# Designing a minibinder against a bacterial DUF2867 domain-containing protein

The surface covered on this bacterial DUF2867 domain-containing protein was largely hydrophobic: a helical face rich in leucines and aromatic rings, and beside it a patch of strands and loops with a few polar side chains. The binder had 75 residues in three helices. Nothing here was made or tested at the bench; all structures and binding effects were computed.

Target sequence: MMNTQSFPELSDLLKDCDHVDVKTVESTNDMRAFIAGMLNYAPRWMVFLFRVRGVLARLLGLRHEDSPGPRRWEPDEIPFKKGASLSFFTIYDAKPDRHYIAYARDTHLVGYLAIIAERLPDAVKPWRYHVVTIVKYQHWTGPVYFNVIRPFHHIVVHYMAAAGAKS

Starting binder: SDEEEEKKRKIIREIIRELEEFVKTEPNPPAVAVAKELIIALKELLDKGFNPEGIERVEEVLDQIYILGILSLAQ

Here is the predicted structure of the unmutated complex.
């Protein structure tokens, strides 16, 4: 599906992945502003259901997930340290204005969100971002879950990339 | 205590009402499906009381919400 030579930073992740998608946008925003804009775009259903999940988990004494409730991210709050939390993602590897790779995992699958930056000298929009989503199934039910939501995923990632690109 | 349990029941009934309205207005089919499962689980919990099996069922649906978020953002 994806040629690993196109994104050498992701070669190990792409080699054995089950699904990959790439969305490419250009922007005036540097990586911190781009990532903050992406994270601040949250569909209403997601905000609502995660709020309900949080309330019920506290009410019933259930364990907290790594995913905090909705928040607004400022560019200077974006962590670049491996292992740090970014919403419900964990940072896999990050280098400012080069690449940013985060993942989220459960028993069914692991999903990676990777942002690969290119500088376009002398362009009106000097940054090109490849928003790469990578899925690896952890369980046989993973493909079932993934195929049910795949069309909605593409819609969400499209709007997230556009929000990140906007000034 | 009985007061604490009644407070929990009131919160759960309000959540059910909010979920029912969400189901009527939300266009995303997987989100609606998970919300419907949650409504069923919560109604059973209220009917049968806060028993371990009912709580485990709610936890399973809450995990489905988390998975849906992962798949929606990581796909």

At the start, binder helices 1 and 2 lay against target W45, F48, L56, L59 and L60, while helix 3 ran past target R53 toward F88, D106 and H108. Each variant was built on and compared with the working design, the best one so far. Changes always refer to binder residues.

## Y66L

Judged against the starting design, the Y66L variant's predicted hold was neither firmer nor looser. In helix 3, tyrosine had touched target R53, S67 and F88. Leucine kept R53 and F88 and added F50 and D106, but also left binder D63 near target D106, pairing like charges. The change was not kept.

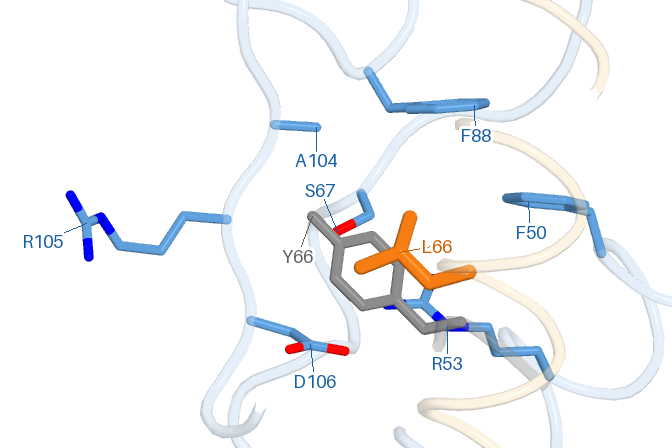
Y66L beside target F50, R53, F88 and D106, with the old side chain in gray, the new one in orange and target residues in blue. The close-ups each come from a single predicted structure, whose polar contacts are dashed; the text follows the consensus of the predictions, so the two can differ.

## I15F/L38F/I70M

For I15F/L38F/I70M, the modelled interface bound no differently. The phenylalanines, in helices 1 and 2, kept target L56 and reached V52, while methionine in helix 3 met target F88 and A104 as isoleucine had. Extra hydrophobic bulk brought no net gain, and the starting design stayed.

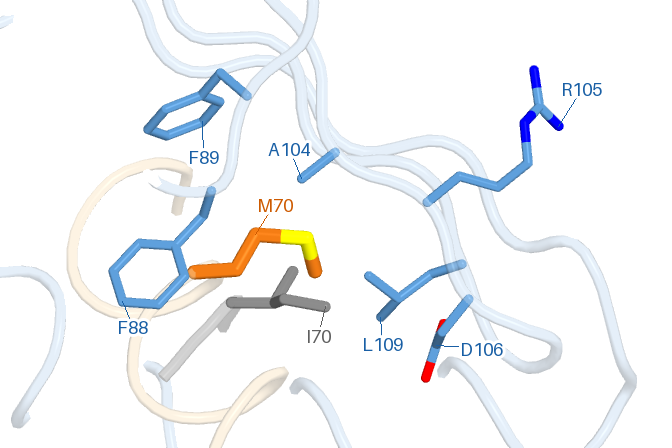
I70M near target F88, F89 and A104.

## E59D/E60A/D63S

As for E59D/E60A/D63S, the binder ended up with better predicted binding. In helix 3, E59 had formed a salt bridge with target R63; the shorter aspartate instead hydrogen-bonded to target H64, T107 and H108. Alanine 60 grazed target H108 and Y145. Binder D63 had sat near target E65, whereas serine hydrogen-bonded to target D106.

Shedding negative charge near acidic target residues plausibly helped, although the pose shifted and no single change could be credited. This became the working design.

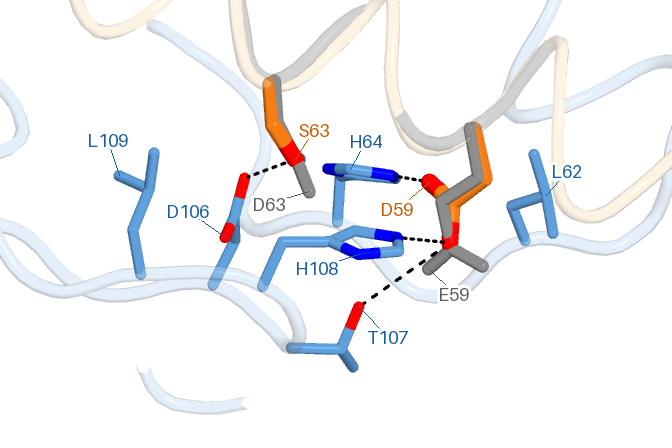
E59D and D63S near target H64, D106, T107 and H108, with the old binder laid onto the new pose.

## E18K

With E18K, predicted binding stayed put. Lysine in helix 1 still lay against target F48 but gave up the salt bridge to target R51, suggesting that this pair contributed little. The change was set aside.

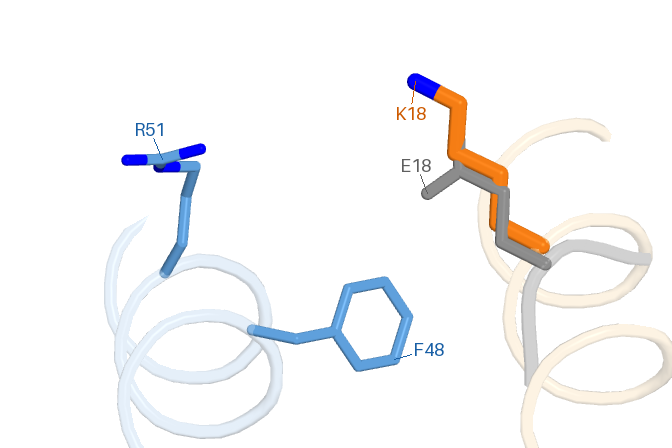
E18K beside target F48 and R51.

## P29F

Against the working design, P29F held on about as firmly in the model. Proline at the start of helix 2 had rested on target Y159, and phenylalanine found no lasting partner. The proline was retained, though its contact seemed dispensable.

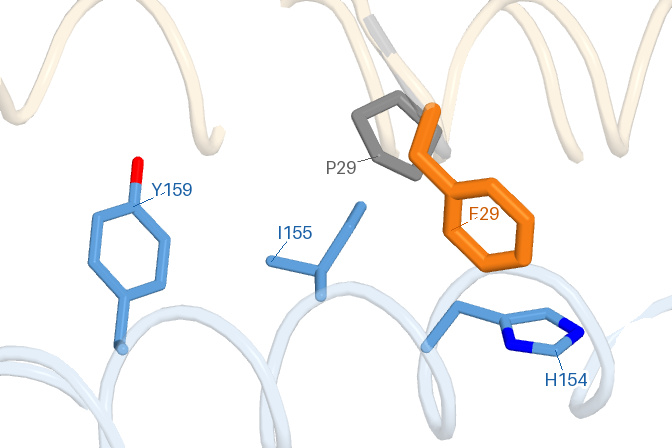
P29F near target H154, I155 and Y159.

## R57F

The R57F interface was predicted to bind no differently. Arginine in helix 3 had only brushed target Y145, and phenylalanine made no stable contact, so the ring had nothing to bury itself against. It was not adopted.

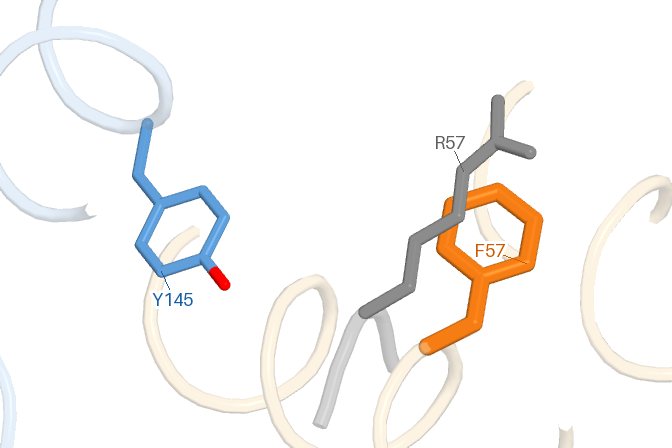
R57F near target Y145.

## A31G/E37V/I67F

With A31G/E37V/I67F, the binder was expected to bind about as well as before. In helix 2, glycine weakened the contact with target W45, while valine newly reached target Y145. In helix 3, phenylalanine left target V135 and spread over A104, D106, L109 and G111. The pose shifted, gains may have offset losses, and the working design stood.

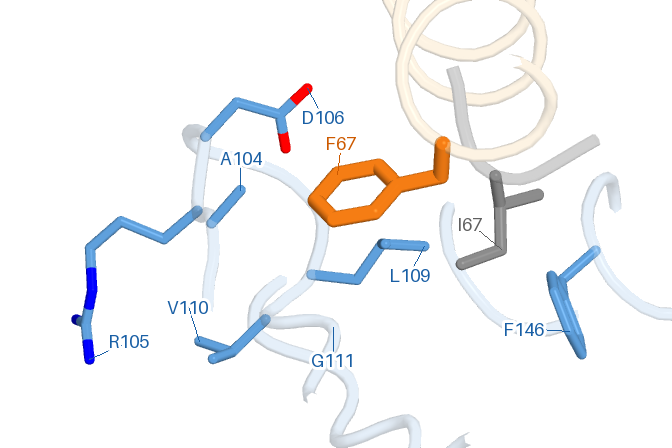
I67F among target A104, D106, L109 and G111.

## D59E

D59E left computed binding where it was. Restoring glutamate kept the hydrogen bond to target T107 but lost those to H64 and H108. Either acid therefore served, hinting that the earlier gain owed more to positions 60 and 63. Aspartate stayed.

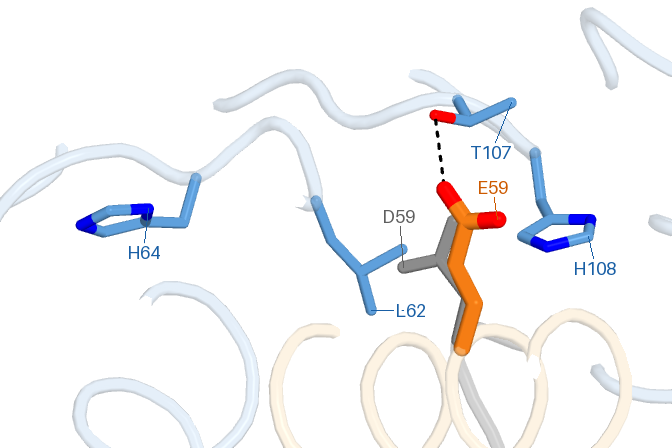
D59E beside target H64, T107 and H108.

## A35W/V58I/S72I

The A35W/V58I/S72I variant's predicted hold was looser. Tryptophan in helix 2 pressed on target W45, F48 and L49, where alanine had just grazed L49. In helix 3, I58 kept target L60, and I72 traded target W45 for Y41, M46, V156 and M160. Binder F22 lost target L49 and binder L68 lost target W45, so the added bulk may have displaced existing packing. The variant was dropped.

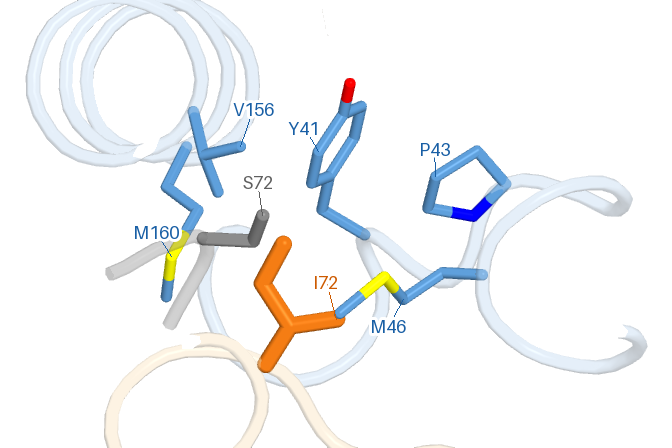
S72I near target Y41, M46, V156 and M160, with the old binder laid onto the new pose.

## E56Q/L62E/I65Q

For E56Q/L62E/I65Q, the modelled interface bound worse. Within helix 3, Q56 lost a faint contact with target H108. Binder L62 had packed on target R53, L56 and A57, and glutamate abandoned the last two. Q65 kept isoleucine's neighbors and hydrogen-bonded to the backbone of target L49.

The pose shifted, and binder S63 lost its bond to target D106. Polar groups on a hydrophobic face probably cost more to strip of water than they repaid. None was kept.

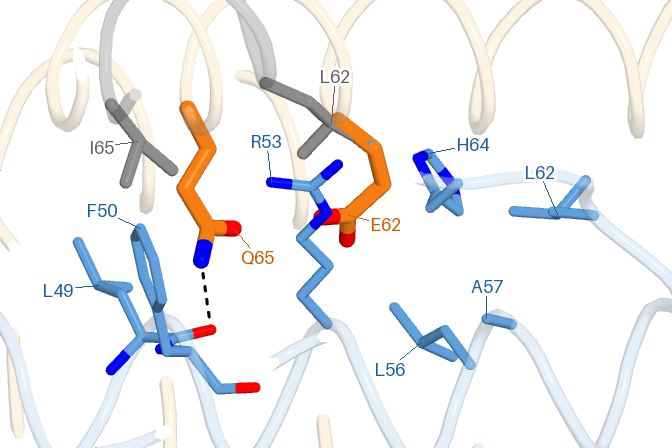
L62E and I65Q near target L49, F50, R53, L56 and A57.

## Y66L

As for Y66L, now made alongside D59, A60 and S63, the binder ended up with far better predicted binding. Leucine kept tyrosine's contacts with target F50, R53, F88 and A104 and added D106. Binder S63 gained a hydrogen bond to target H108 as binder D59 lost one, and binder I70 and L73 reached target G111 and M46, respectively.

The same change had been neutral earlier. Perhaps the smaller side chain let helix 3 settle toward target D106, which paid off only with serine rather than aspartate at 63. This became the working design.

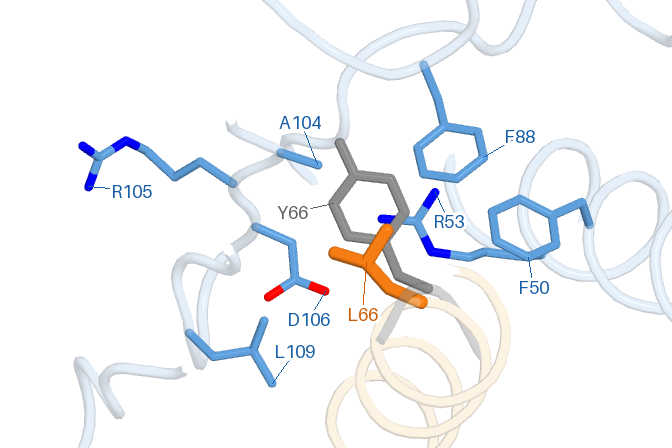
Y66L among target F50, R53, F88, A104 and D106.

## I70F

With I70F, predicted binding went down. Isoleucine, late in helix 3, had fitted against target F88, F89 and G111. The ring left F88 and reached Y112, L113 and T133, while binder L73 lost target M46. It was probably too large to sit without disturbing its neighbors, and isoleucine stayed.

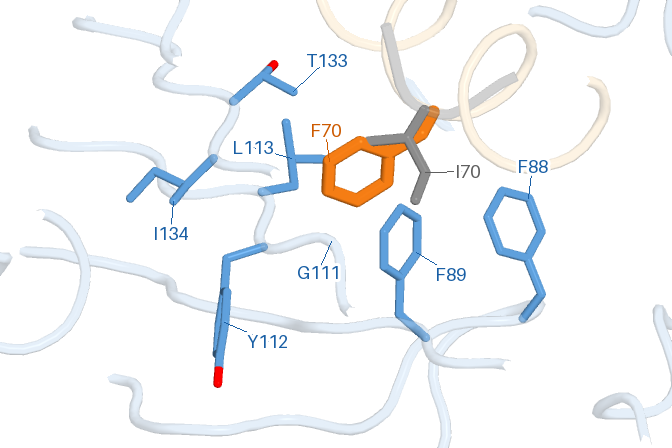
I70F among target F88, F89, G111, L113 and T133.

## E37G

The E37G variant's computed hold was essentially unchanged. Glutamate in helix 2 had touched target V148; glycine only skimmed target F152, and binder R57 took up the V148 contact. The side chain appeared expendable, but the change was not adopted.

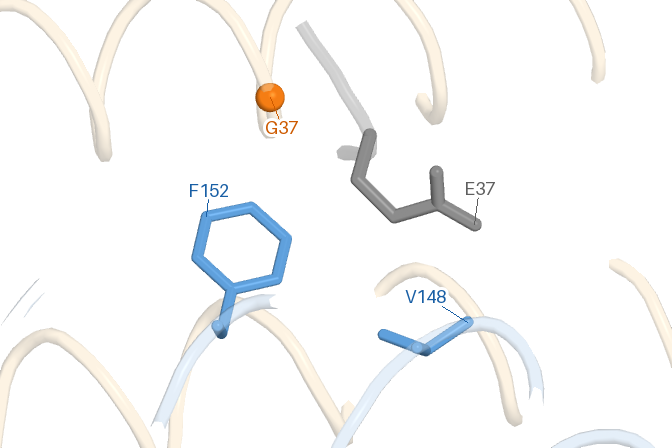
E37G near target V148 and F152.

## K8A/E18P/E56K

The K8A/E18P/E56K interface was predicted to bind far worse. In helix 1, A8 still touched target L59, while P18 kept target F48 but lost the R51 salt bridge. E56 had hydrogen-bonded to target H108 and T141; lysine did neither, and binder S63 also lost its H108 bond.

Since E18K had lost the same salt bridge harmlessly, likelier causes were proline distorting the helix or the disrupted polar network. The variant was discarded.

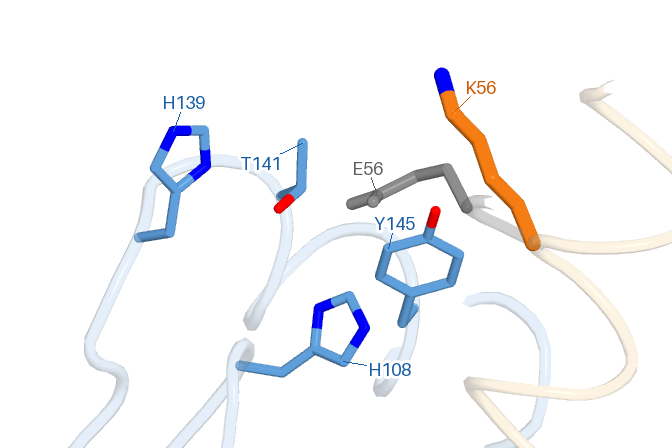
E56K near target H108, H139, T141 and Y145.

## E56R/I67M/A74L

With E56R/I67M/A74L, the binder's expected binding was far worse. Arginine likewise lost the bonds to target H108 and T141, and the S63 bond to target H108 went too. Farther along helix 3, M67 exchanged target V135 for L109 and I149, and L74 pressed on target D21 and T133, where alanine had made only light contacts. A second basic residue at 56 pointed to that position without isolating it. The working design remained.

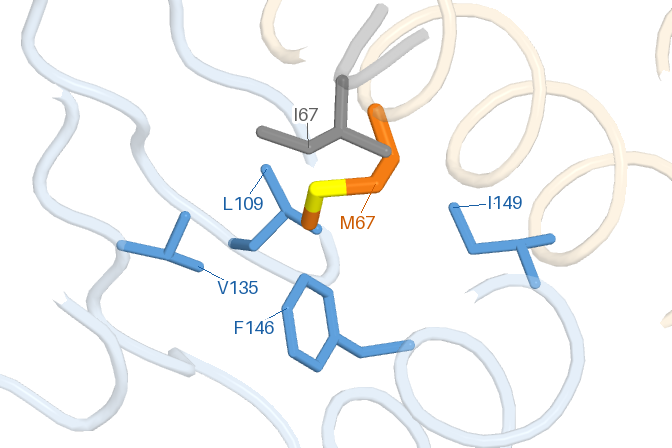
I67M near target L109, V135 and I149.

## L42F/S72D/Q75R

L42F/S72D/Q75R sent predicted binding down. F42 in helix 2 kept target L56, but binder L38 and L45 lost target L56 and L60, respectively. D72 put a charge against hydrophobic target W45 and M46, and terminal R75 loosened the contact with target M160. Crowding or a partly buried charge could explain the loss, and the changes were dropped.

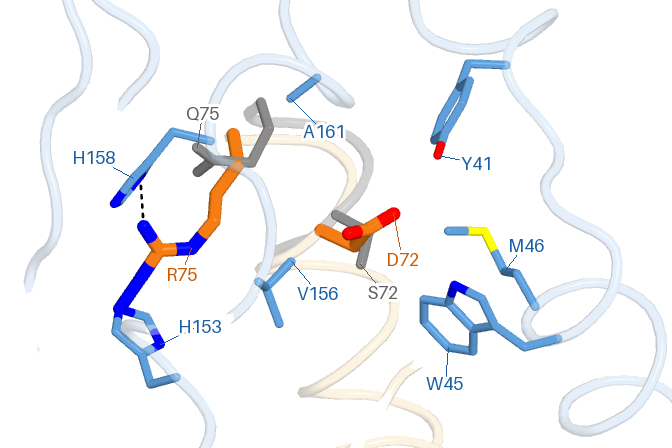
S72D and Q75R near target W45, M46, V156 and A161.

## V61I/S63D/L66E

The V61I/S63D/L66E variant's modelled hold was far looser. Position 61 made no stable contact with either side chain. Aspartate at 63 lost serine's bonds to target D106 and H108. Glutamate at 66 formed a salt bridge with target R53 but left F50, F88, A104 and D106, and the pose shifted. Two new acids near target D106, one replacing a well-packed leucine, probably outweighed the salt bridge. The variant was not kept.

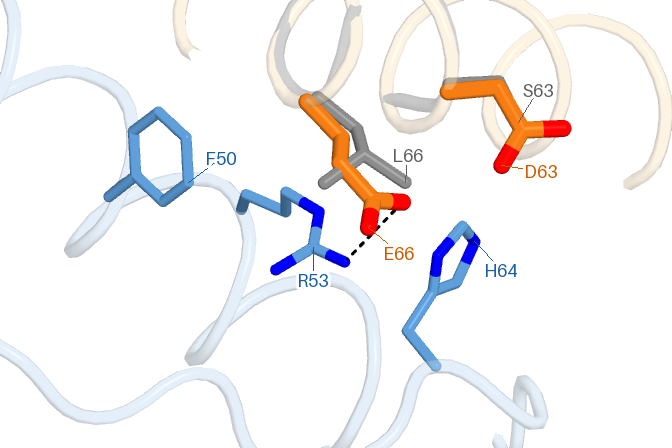
L66E and S63D near target F50, R53 and H64, with the old binder laid onto the new pose.

## E53Q

For E53Q, the interface was computed to bind no differently. Neither side chain at this helix 3 position engaged the target, so the working design stayed.

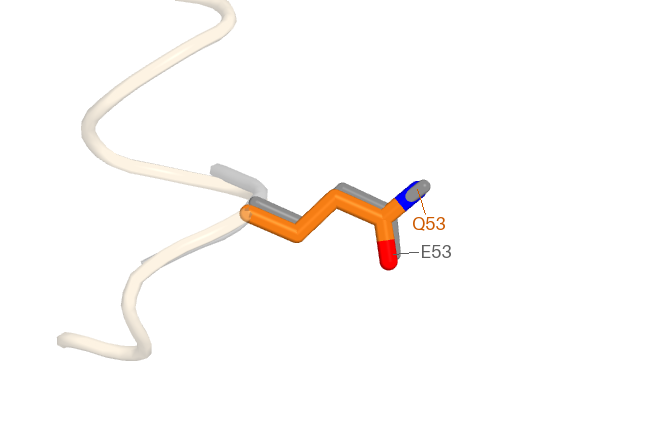
E53Q, with no target residue close enough to be drawn.

## The resulting design

The best design carried E59D/E60A/D63S/Y66L. It was predicted to bind far better than the start, through a confidently modelled interface.

Final binder: SDEEEEKKRKIIREIIRELEEFVKTEPNPPAVAVAKELIIALKELLDKGFNPEGIERVDAVLSQILILGILSLAQ

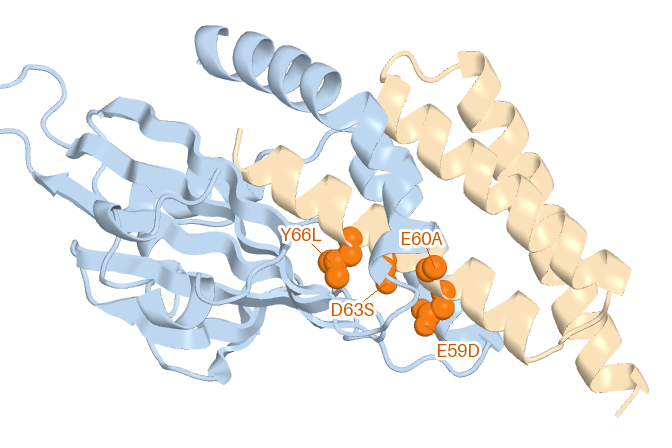
The whole final complex, with the target in pale blue, the binder in pale orange and side chains that differ from the start as orange spheres.

## What the target wants from a binder

The predictions favored a helix 3 with medium-sized aliphatic side chains: binder L62 and I65 against the target helix around R53, L66 against target F50 and F88, and I70 against target F88 and F89. Leucine outperformed tyrosine at 66 only after the neighboring acids had changed. Binder I15, F22, L38 and L42 covered the rest of the hydrophobic face, where extra bulk brought no benefit.

At the polar loop, the predictions favored small, uncharged residues at binder 60 and 63, with serine bonding to target D106 and H108, and acids at 56 and 59. Binder 18, 29, 37, 53 and 57 tolerated the single changes tried.

The clearest thing to avoid was phenylalanine at binder 70. Combined changes also argued, less directly, against acids at 62, 63, 66 or 72, a basic residue at 56, proline at 18, and added bulk near target W45.